Mutations in an antibody Fv directed at a Dellaglioa lipoyl-binding domain

The target was a lipoyl-binding domain-containing protein from Dellaglioa, and the sequence used may represent a single domain of it. Its site spanned strands and loops that presented exposed backbone, hydrophobic side chains and a pair of adjacent aspartates.

Target sequence: MKFNEISQLLDKIATMPFSHVEIKDGDIEIVVDQGQKNEEIVASTTEQSNVDEAIFVVKSPLVGLIHFDQSGAVGTQIIKKQVIAQIESMKLYNDIQSPVTGTVLEQLVDDGELVEFDQELFKIRIDG

Starting heavy and light variable domains: VH: QVQLVQSGAEVKKPGASVKVSCKASGYDFNNSNIHWVRQAPGQGLEWIGKIIVITIETHFNQKFEDRATLTVDRSTSTVYMELSSLRSEDTAVYYCAKTHAQRLLYWGQGTTVTVSS VL: DIQMTQSPSSLSASVGDRVTITCRTSGNIYLNFAWYQQKPGKAPKLLIYNAYSLQDAVPSRFSGSGSGTDYTLTISSLQPEDFATYYCQHNYQLPWTFGGGTKVEIK

Predicted complex (target, then binder):
């Protein structure tokens, strides 16, 4: 999903009367919290809304030892395809690239940890 | 329940070595990072180093790199920290700690090491 | 090495007071920042990680704020069990370093 498509989606969500929206598109998950929008439905269809943040969860594509790159540190600005970690399996290194442009919010495992397939590794706030 | 139990207090003379043990239980010991932190009497906390147990890879604060050694006994789920060429300023409580997601979340009870002539 | 300058070194406060402790870093640590509480004879206890996130079972009266090189721990209404020494710490790069501590004493 491209940035322009995400931005258009967030704009659409902002006009809707939902306080919490989750969208998953392949490996991309978007979670939006719009604050208090549970006041009368007719009134809320005309309100401006707040978008708190959109978060992508990066998962491991294989079993192996994780090695963090410095650009994967919490608070770091990253761009799409930027290497943020490597998974070492059988002495072969697999790059973990960010699928989005954004800011690293959390590292969910330790450096050098043995991680499993589909284990959550990072939370990234998507720049919009 | 994650638990780290350390060896008892030590009294040493300057120039000697001390080896402190940290026995882990309640989790997968081999997939863990163990850190060592010390605290001199009335002072703050000082990071000594860490060991990545699965690979036995170690990293040290440069201050200790020439004197500190971290080792593992997998059969007893125990990490050892050895500090050589002791000085009076090495008098401190030595803690082991296990990280969770890069956080020093689980701590041992501490081991008092006293270096006096 | 990234140095942590914590202030004040001590303070006296009463139950119910709002307490603020600050920590300044010698370089940007990008929110790789934590606060610990330590009581005499005990190991440190993690309170806040990633600058803002409250560790499980930590009361909501504790909060963290800041960014870049300036970070703050706030206790909104001090309780009797909060009289302790507080340490800031960064985990951005090795070596990890701690602030000098802030002792919070009963007035």
């Amino acid at each position: 999903m491209k940035f322009n498509e995400i931005s258009q989606l967030l704009d659409k969500i902002a006009t809707m009367p939902f306080s919490h929206v989750e969208i998953k598109d392949g490996d991309i998950e978007i979670v939006v919290d719009q604050g208090q929008k549970n006041e009368e439905i007719v009134a809320s269809t005309t309100e401006q809304s707040n978008v708190d943040e959109a978060i992508f969860v990066v998962k491991s594509p294989l079993v192996g030892l994780i090695h963090f790159d410095q650009s994967g540190a919490v608070g770091t600005q990253i761009i799409k395809k930027q290497v943020i970690a490597q998974i070492e399996s059988m002495k072969l290194y697999n790059d973990i690239q960010s699928p989005v442009t954004g800011t690293v919010l959390e590292q969910l495992v330790d450096d050098g940890e043995l991680v499993e397939f589909d284990q959550e590794l990072f939370k990234i706030r998507i720049d919009g | 329940q994650v638990q780290l139990v350390q060896s008892g207090a030590e009294v040493k003379k300057p120039g000697a070595s001390v080896k402190v043990s940290c026995k882990a239980s309640g989790y997968d010991f081999n997939n863990s990072n163990i850190h060592w932190v010390r605290q001199a009497p009335g002072q703050g906390l000082e990071w000594i180093g860490k060991i990545i147990v699965i690979t036995i890879e170690t990293h040290f604060n440069q201050k200790f790199e020439d004197r500190a050694t971290l080792t593992v006994d997998r059969s007893t789920s125990t990490v050892y920290m050895e500090l050589s060429s002791l000085r009076s300023e090495d008098t401190a409580v030595y803690y082991c700690a296990k990280t969770h997601a890069q956080r020093l979340l689980y701590w041992g009870q501490g081991t008092t090491v006293t270096v006096s002539s | 090495d990234i140095q942590m300058t914590q202030s004040p070194s001590s303070l006296s406060a009463s139950v119910g007071d709002r307490v603020t402790i600050t920590c300044r870093t010698s370089g940007n640590i990008y929110l790789n920042f934590a606060w610990y509480q330590q009581k005499p004879g005990k190991a440190p206890k993690l309170l806040i990680y990633n600058a803002y996130s409250l560790q499980d079972a930590v009361p909501s009266r504790f909060s963290g704020s800041g960014s870049g090189t300036d970070y703050t721990l706030t206790i909104s209404s001090l309780q009797p069990e909060d009289f302790a020494t507080y340490y800031c710490q960064h985990n951005y790069q090795l070596p990890w370093t701690f602030g000098g501590g802030t002792k919070v004493e009963i007035k």

All structures were computed, and every statement about binding came from a prediction of the interface rather than a measurement. Numbering is sequential along each chain, and antibody residues are marked heavy or light.

In the starting model, the heavy chain covered target Leu65, Phe68 and the stretch from Leu108 to Leu114, with CDR-H3 hydrogen-bonded to Asp110. The light chain lay against target Gln70 and Ala73 to Gly75. Each candidate was made from, and compared with, the best design up to that point, termed the parent sequence.

1. Light Asn32, in CDR-L1, was mutated to Ile. The candidate's predicted affinity came out far behind that of the parent sequence. The asparagine had rested against target Val74 and hydrogen-bonded to its backbone, a bond that an isoleucine side chain cannot make. No reliable pose was obtained, so the new contacts were unknown.

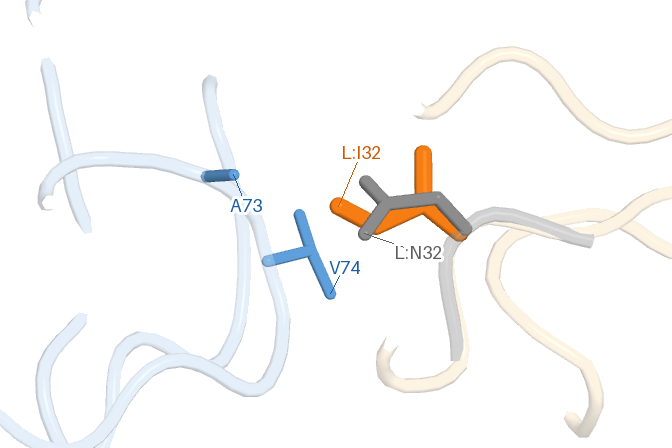
Light Asn32 to Ile, laid onto the parent's pose beside target Ala73 and Val74, with the old side chain gray, the new one orange and target residues blue. The close-ups each come from a single predicted structure, whose polar contacts are dashed; some don't hold up in repeat predictions, and the text doesn't count them.

2. Light Asn32 to Phe seemed to hurt predicted binding severely, and the antibody could not be placed with confidence. Like isoleucine, phenylalanine removed the amide that had bonded to the backbone of target Val74 and added hydrophobic bulk. Either the lost bond or crowding could have accounted for these two results.

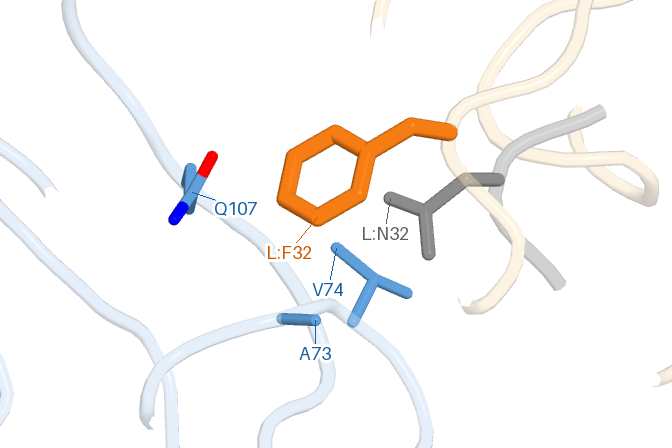
Light Asn32 to Phe, with target Ala73, Val74 and Gln107.

3. Heavy Thr99 to Gly and heavy Gln102 to His, both in CDR-H3, together greatly compromised modelled affinity. In the parent sequence, the threonine side chain and the glutamine backbone had hydrogen-bonded to target Asp110. The glutamine had also contacted target Phe68 and bonded to the backbone of Asp111. Disruption of this polar network was a plausible cause, but the pose was uncertain and neither mutation was isolated.

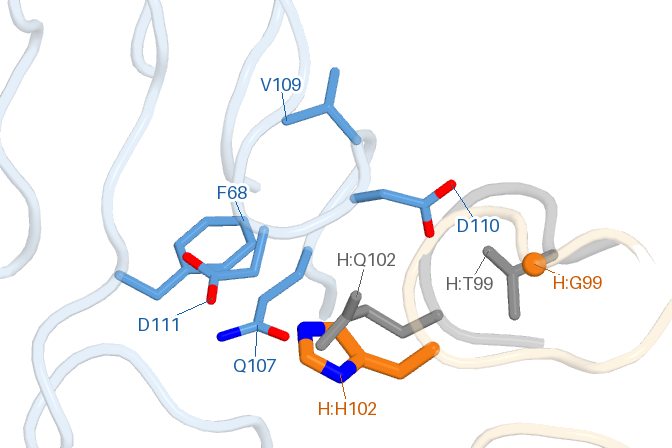
Heavy Thr99 to Gly and Gln102 to His, laid onto the parent's pose, with target Phe68, Asp110 and Asp111.

4. This candidate combined light Leu31 to Phe, Asn32 to Met, Asn50 to Ala and Tyr92 to Asn, spanning all three light CDRs. The set was predicted to be strongly destabilizing for binding. Light Asn32 and Asn50 had flanked target Val74, which light Leu31 only grazed, while light Tyr92 had engaged target Gln70 and Ala73. Much of the light chain's footprint thus changed at once, and no dependable structure showed which change mattered.

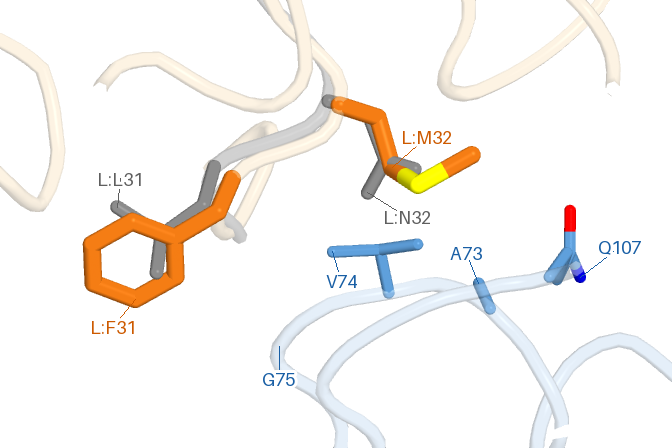
Light Leu31 to Phe and Asn32 to Met, laid onto the parent's pose, with target Ala73, Val74, Gly75 and Gln107.

5. With light Tyr30 to Asn, in CDR-L1, computed affinity came out ahead, and the candidate became the parent sequence. The tyrosine had lain against target Gly75 and formed a backbone-to-backbone hydrogen bond with it. The asparagine kept the packing and bonded to that backbone through its side chain, while light Tyr92 lost contact with target Ala73. A smaller residue may have fitted the exposed glycine backbone better than an aromatic ring.

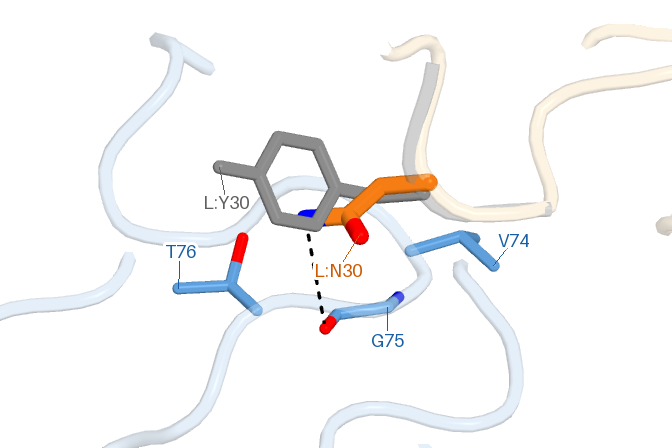
Light Tyr30 to Asn, with target Val74, Gly75 and Thr76.

6. Light Ser53 to Asn in CDR-L2, paired with light Gln93 to Tyr in CDR-L3, appeared to help predicted binding, and both were carried forward. The serine had made no consistent contact, whereas the asparagine just reached target Glu106. Light residue 93 brushed target Gln70 before and after. These marginal contacts did not explain the gain.

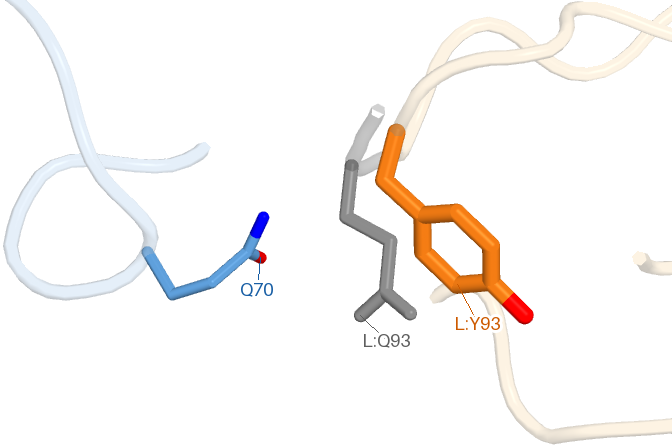
Light Gln93 to Tyr, with target Gln70.

7. Heavy Ile54 to Pro and Ala101 to Ile, together with light Tyr49 to Thr and Tyr93 to Phe, sharply reduced expected affinity. Heavy Ile54, in CDR-H2, had covered target Leu65 and Leu114. Heavy Ala101, in CDR-H3, had sat against target Leu108 with its backbone bonded to Asp110. Light Tyr49, in the framework, and light Tyr93 had been peripheral. Proline may have distorted CDR-H2, or isoleucine may have crowded CDR-H3, but no trustworthy pose was available to decide.

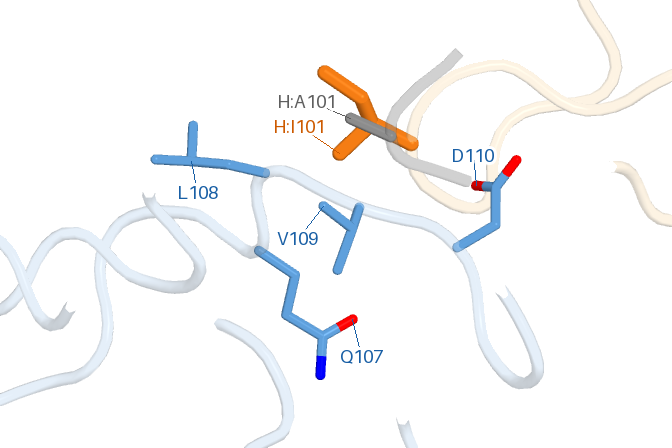
Heavy Ala101 to Ile, with target Gln107, Leu108, Val109 and Asp110.

8. This candidate carried heavy Ile34 to Val (CDR-H1) and Ile56 to Leu (CDR-H2), with light Asn32 to Gly and Tyr52 to Leu (CDR-L2). The set was computed to be stabilizing for binding, and all four entered the parent sequence. Only light residue 32 had been in steady contact with the target, and as glycine it gave up its bond to the Val74 backbone. Neighbouring light Leu31 now packed against target Val74 and bonded to it backbone to backbone. Light Asn30 switched its hydrogen bond from target Gly75 to Thr76, and light Tyr92 lost a side-chain bond to target Gln70. Glycine may have let CDR-L1 settle closer where bulky replacements could not, although its contribution was not isolated.

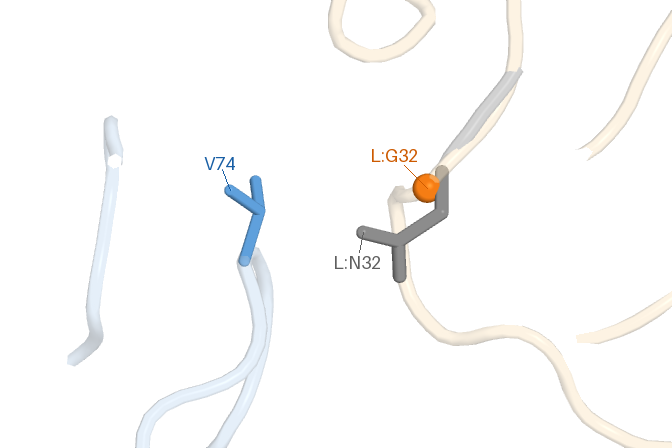
Light Asn32 to Gly, with target Val74.

9. For heavy Thr99 to Asp, predicted affinity fell behind that of the parent sequence. A hydroxyl that had hydrogen-bonded to target Asp110 gave way to a carboxylate close to the same acidic group, making charge repulsion a likely cost. Heavy Gln102 also rearranged, exchanging its bond to target Gln107 for one to the Val109 backbone, and light Leu31 lost its backbone bond to target Val74.

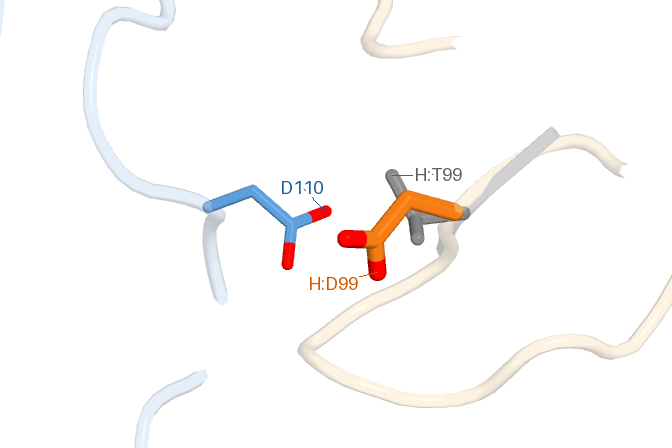
Heavy Thr99 to Asp, with target Asp110.

10. Heavy Asn31 to Val and Asn33 to Arg, both in CDR-H1, seemed very harmful to modelled binding. The asparagines had hydrogen-bonded to the backbone of target Leu114 and Asp111, respectively. Valine has no polar side-chain group, and arginine, although complementary in charge to the acidic loop, may have been too long for the space. The complex was too uncertain to confirm either explanation.

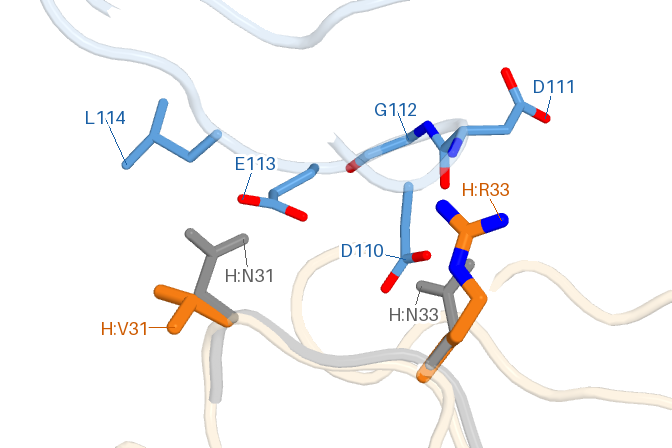
Heavy Asn31 to Val and Asn33 to Arg, laid onto the parent's pose, with target Asp110 through Leu114.

11. Heavy Ile52 to Thr, in CDR-H2, and light Leu31 to Pro together severely compromised predicted affinity. The threonine still rested on target Gly112, and the proline on target Val74 and Gly75. However, the backbone bond to Val74 disappeared, consistent with proline's lack of an amide hydrogen. Light Tyr92 also lost its packing and backbone bond with target Gln70. These losses pointed to the proline, without excluding a cost from the threonine.

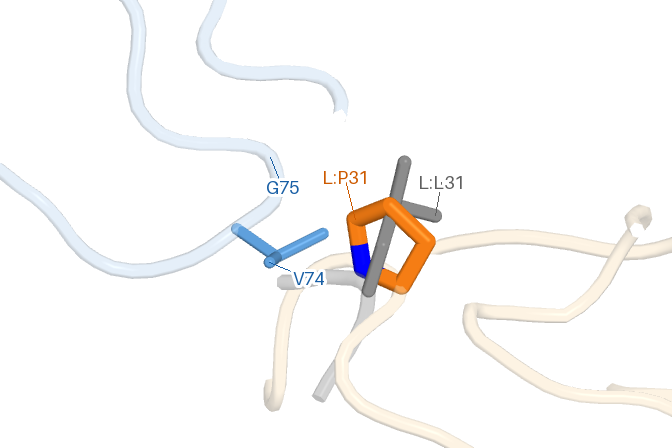
Light Leu31 to Pro, with target Val74 and Gly75.

12. The mutations were heavy Ile54 to Leu, Thr99 to Gly and His100 to Asp, with light Asn53 to Gly. Their predicted effect on binding was destabilizing. Heavy Leu54 kept contact with target Leu114 but not Leu65, and light Gly53 no longer reached target Glu106. Heavy Gly99 lacked the hydroxyl that had bonded to target Asp110. New bonds to that aspartate, from the heavy Asp100 backbone and heavy Gln102, apparently did not offset the losses, and the added negative charge may itself have been unfavorable.

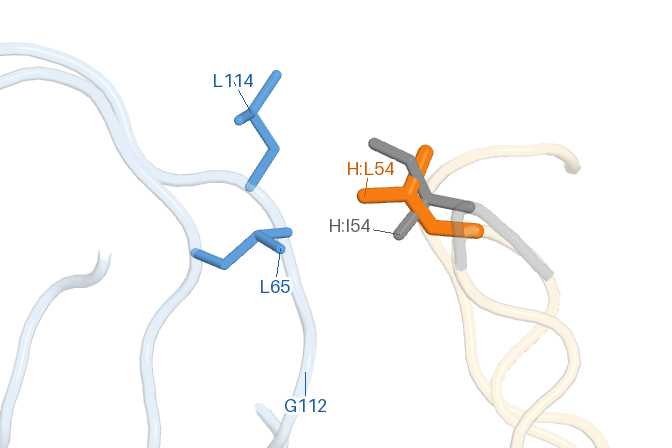
Heavy Ile54 to Leu, with target Leu65, Gly112 and Leu114.

13. With light Asn30 to Val and Tyr92 to Ser, computed affinity came out far behind that of the parent sequence. The valine lost the hydrogen bond to target Thr76 but lay against Val74 and Gly75. The serine made no lasting contact, whereas the tyrosine had covered target Gln70 and Ala73 and bonded to Gln70 through its backbone. Removal of that broad aromatic surface seemed the likelier cause, although neither mutation was tested alone.

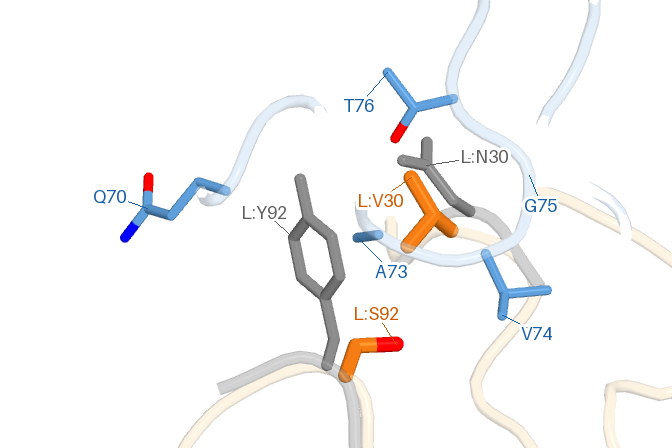
Light Asn30 to Val and Tyr92 to Ser, with target Gln70 and Ala73 through Thr76.

14. Heavy Asn33 to Leu and Thr55 to Ser, combined with light Leu31 to Asn and Asn53 to Met, appeared to hurt predicted binding. Heavy Leu33 lost the bond to the target Asp111 backbone and set a nonpolar group against Asp110, which also lost its bond from heavy Ala101. Light Asn31 kept only a glancing contact with target Val74, and heavy Ser55, in CDR-H2, no longer brushed target Leu65. New packing of light Met53 against target Glu106 was evidently insufficient compensation.

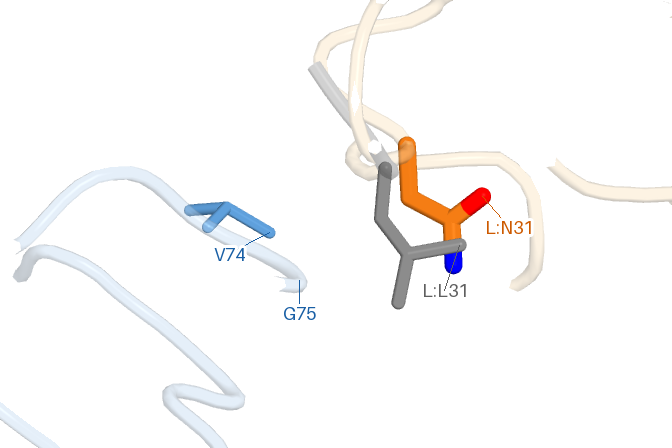
Light Leu31 to Asn, with target Val74 and Gly75.

15. Heavy Thr99 to Lys greatly weakened expected affinity, and no credible pose emerged. Lysine could in principle have replaced the threonine's hydrogen bond to target Asp110 with a salt bridge. Taken with the aspartate and glycine candidates, the result suggested that this position favored a short, neutral hydrogen-bond donor and had little room for a long side chain.

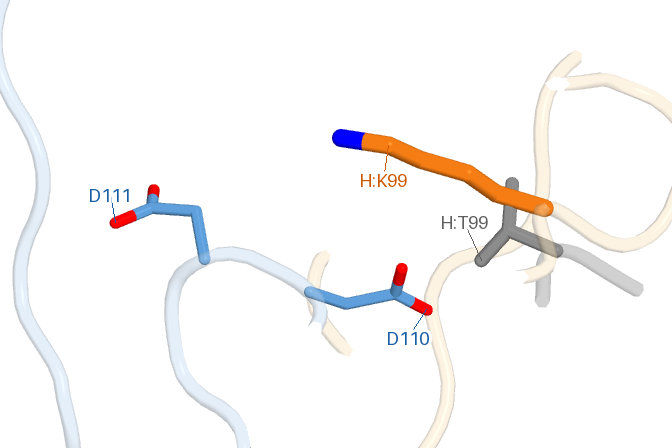
Heavy Thr99 to Lys, with target Asp110 and Asp111.

16. The mutation was light Tyr93 to Met. It was predicted to be about neutral for binding, and the tyrosine was retained. Both side chains only skimmed target Gln70, as befitted a tolerant position at the rim. Heavy Gln102 gained contacts with target Phe68 and the Asp111 backbone, and light Asn50 bonded to the target Leu105 backbone, without evident benefit.

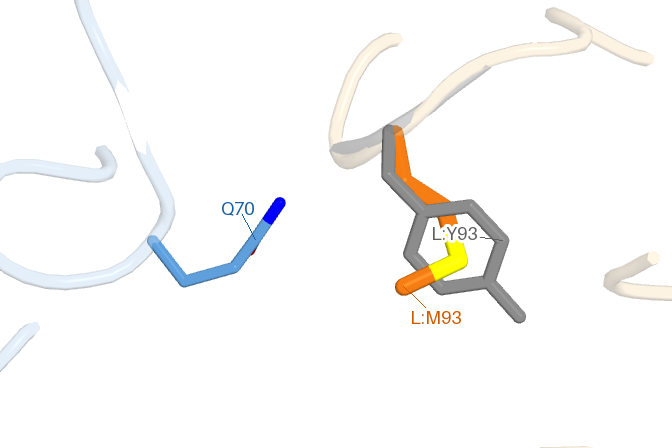
Light Tyr93 to Met, with target Gln70.

17. For light Asn30 to Leu, modelled affinity came out ahead of the parent sequence, and the mutation was kept. The leucine stayed against target Gly75 and replaced the hydrogen bond to Thr76 with packing. Elsewhere, heavy Gln102 gained a bond to the target Asp111 backbone, and light Tyr92 lost its backbone bond to target Gln70. Since asparagine had improved on tyrosine and leucine on asparagine, a medium-sized side chain that fitted this surface probably mattered more than polarity.

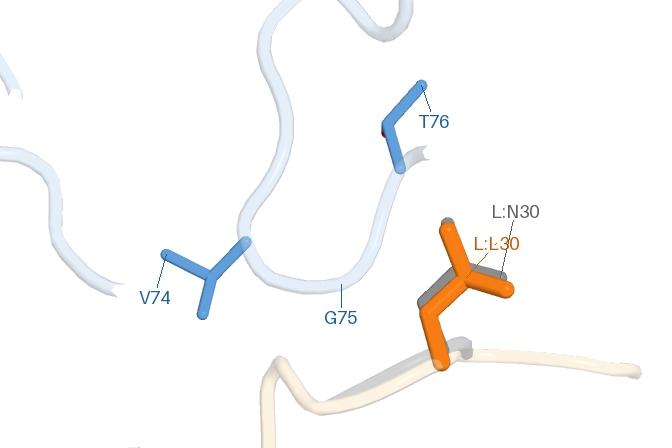
Light Asn30 to Leu, with the parent laid onto the candidate's pose beside target Val74, Gly75 and Thr76.

Candidate 17 was the best design overall, with a confidently modelled interface and predicted binding far better than that of the starting antibody. It carried heavy Ile34 to Val and Ile56 to Leu, and light Tyr30 to Leu, Asn32 to Gly, Tyr52 to Leu, Ser53 to Asn and Gln93 to Tyr.

Final sequence: VH: QVQLVQSGAEVKKPGASVKVSCKASGYDFNNSNVHWVRQAPGQGLEWIGKIIVITLETHFNQKFEDRATLTVDRSTSTVYMELSSLRSEDTAVYYCAKTHAQRLLYWGQGTTVTVSS VL: DIQMTQSPSSLSASVGDRVTITCRTSGNILLGFAWYQQKPGKAPKLLIYNALNLQDAVPSRFSGSGSGTDYTLTISSLQPEDFATYYCQHNYYLPWTFGGGTKVEIK

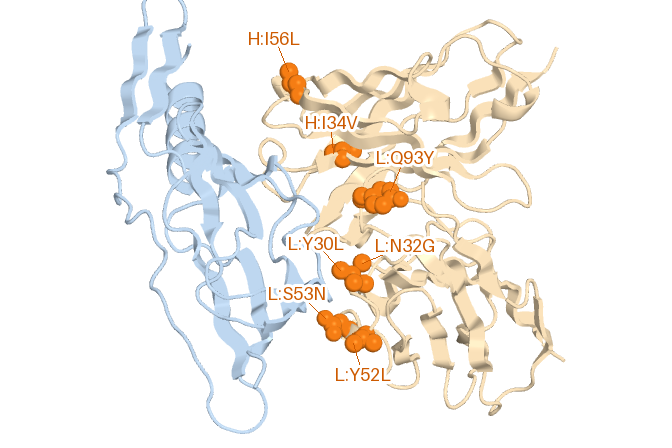
The whole final complex, with the target pale blue, the antibody pale orange and side chains that differ from the start as orange spheres.

On the heavy chain, the predictions favored keeping the polar network around the target's acidic loop. Target Asp110 accepted hydrogen bonds from the short hydroxyl side chain of heavy Thr99 and the backbones of heavy Ala101 and Gln102. The amides of heavy Asn33 and Gln102 bonded to the backbone of target Asp111, whose side chain formed a salt bridge with heavy Lys50, and heavy Asn31 bonded to the target Leu114 backbone. Nonpolar packing bordered this network, with heavy Ala101 on target Leu108, heavy Ile52 on Gly112, and heavy Ile54 on Leu65 and Leu114.

On the light chain, the predictions favored a close fit to target Gln70 and Ala73 to Thr76. This meant leucine at light position 30, a nonpolar residue with a free backbone amide at 31, a small residue at 32, asparagine at 50 and an aromatic ring at 92, although the evidence for 31, 50 and 92 came only from combined mutations. They disfavored bulky hydrophobic residues at light 32 and either charge at heavy 99, as well as combinations that put proline at contacting loop positions or removed the CDR-H1 asparagines.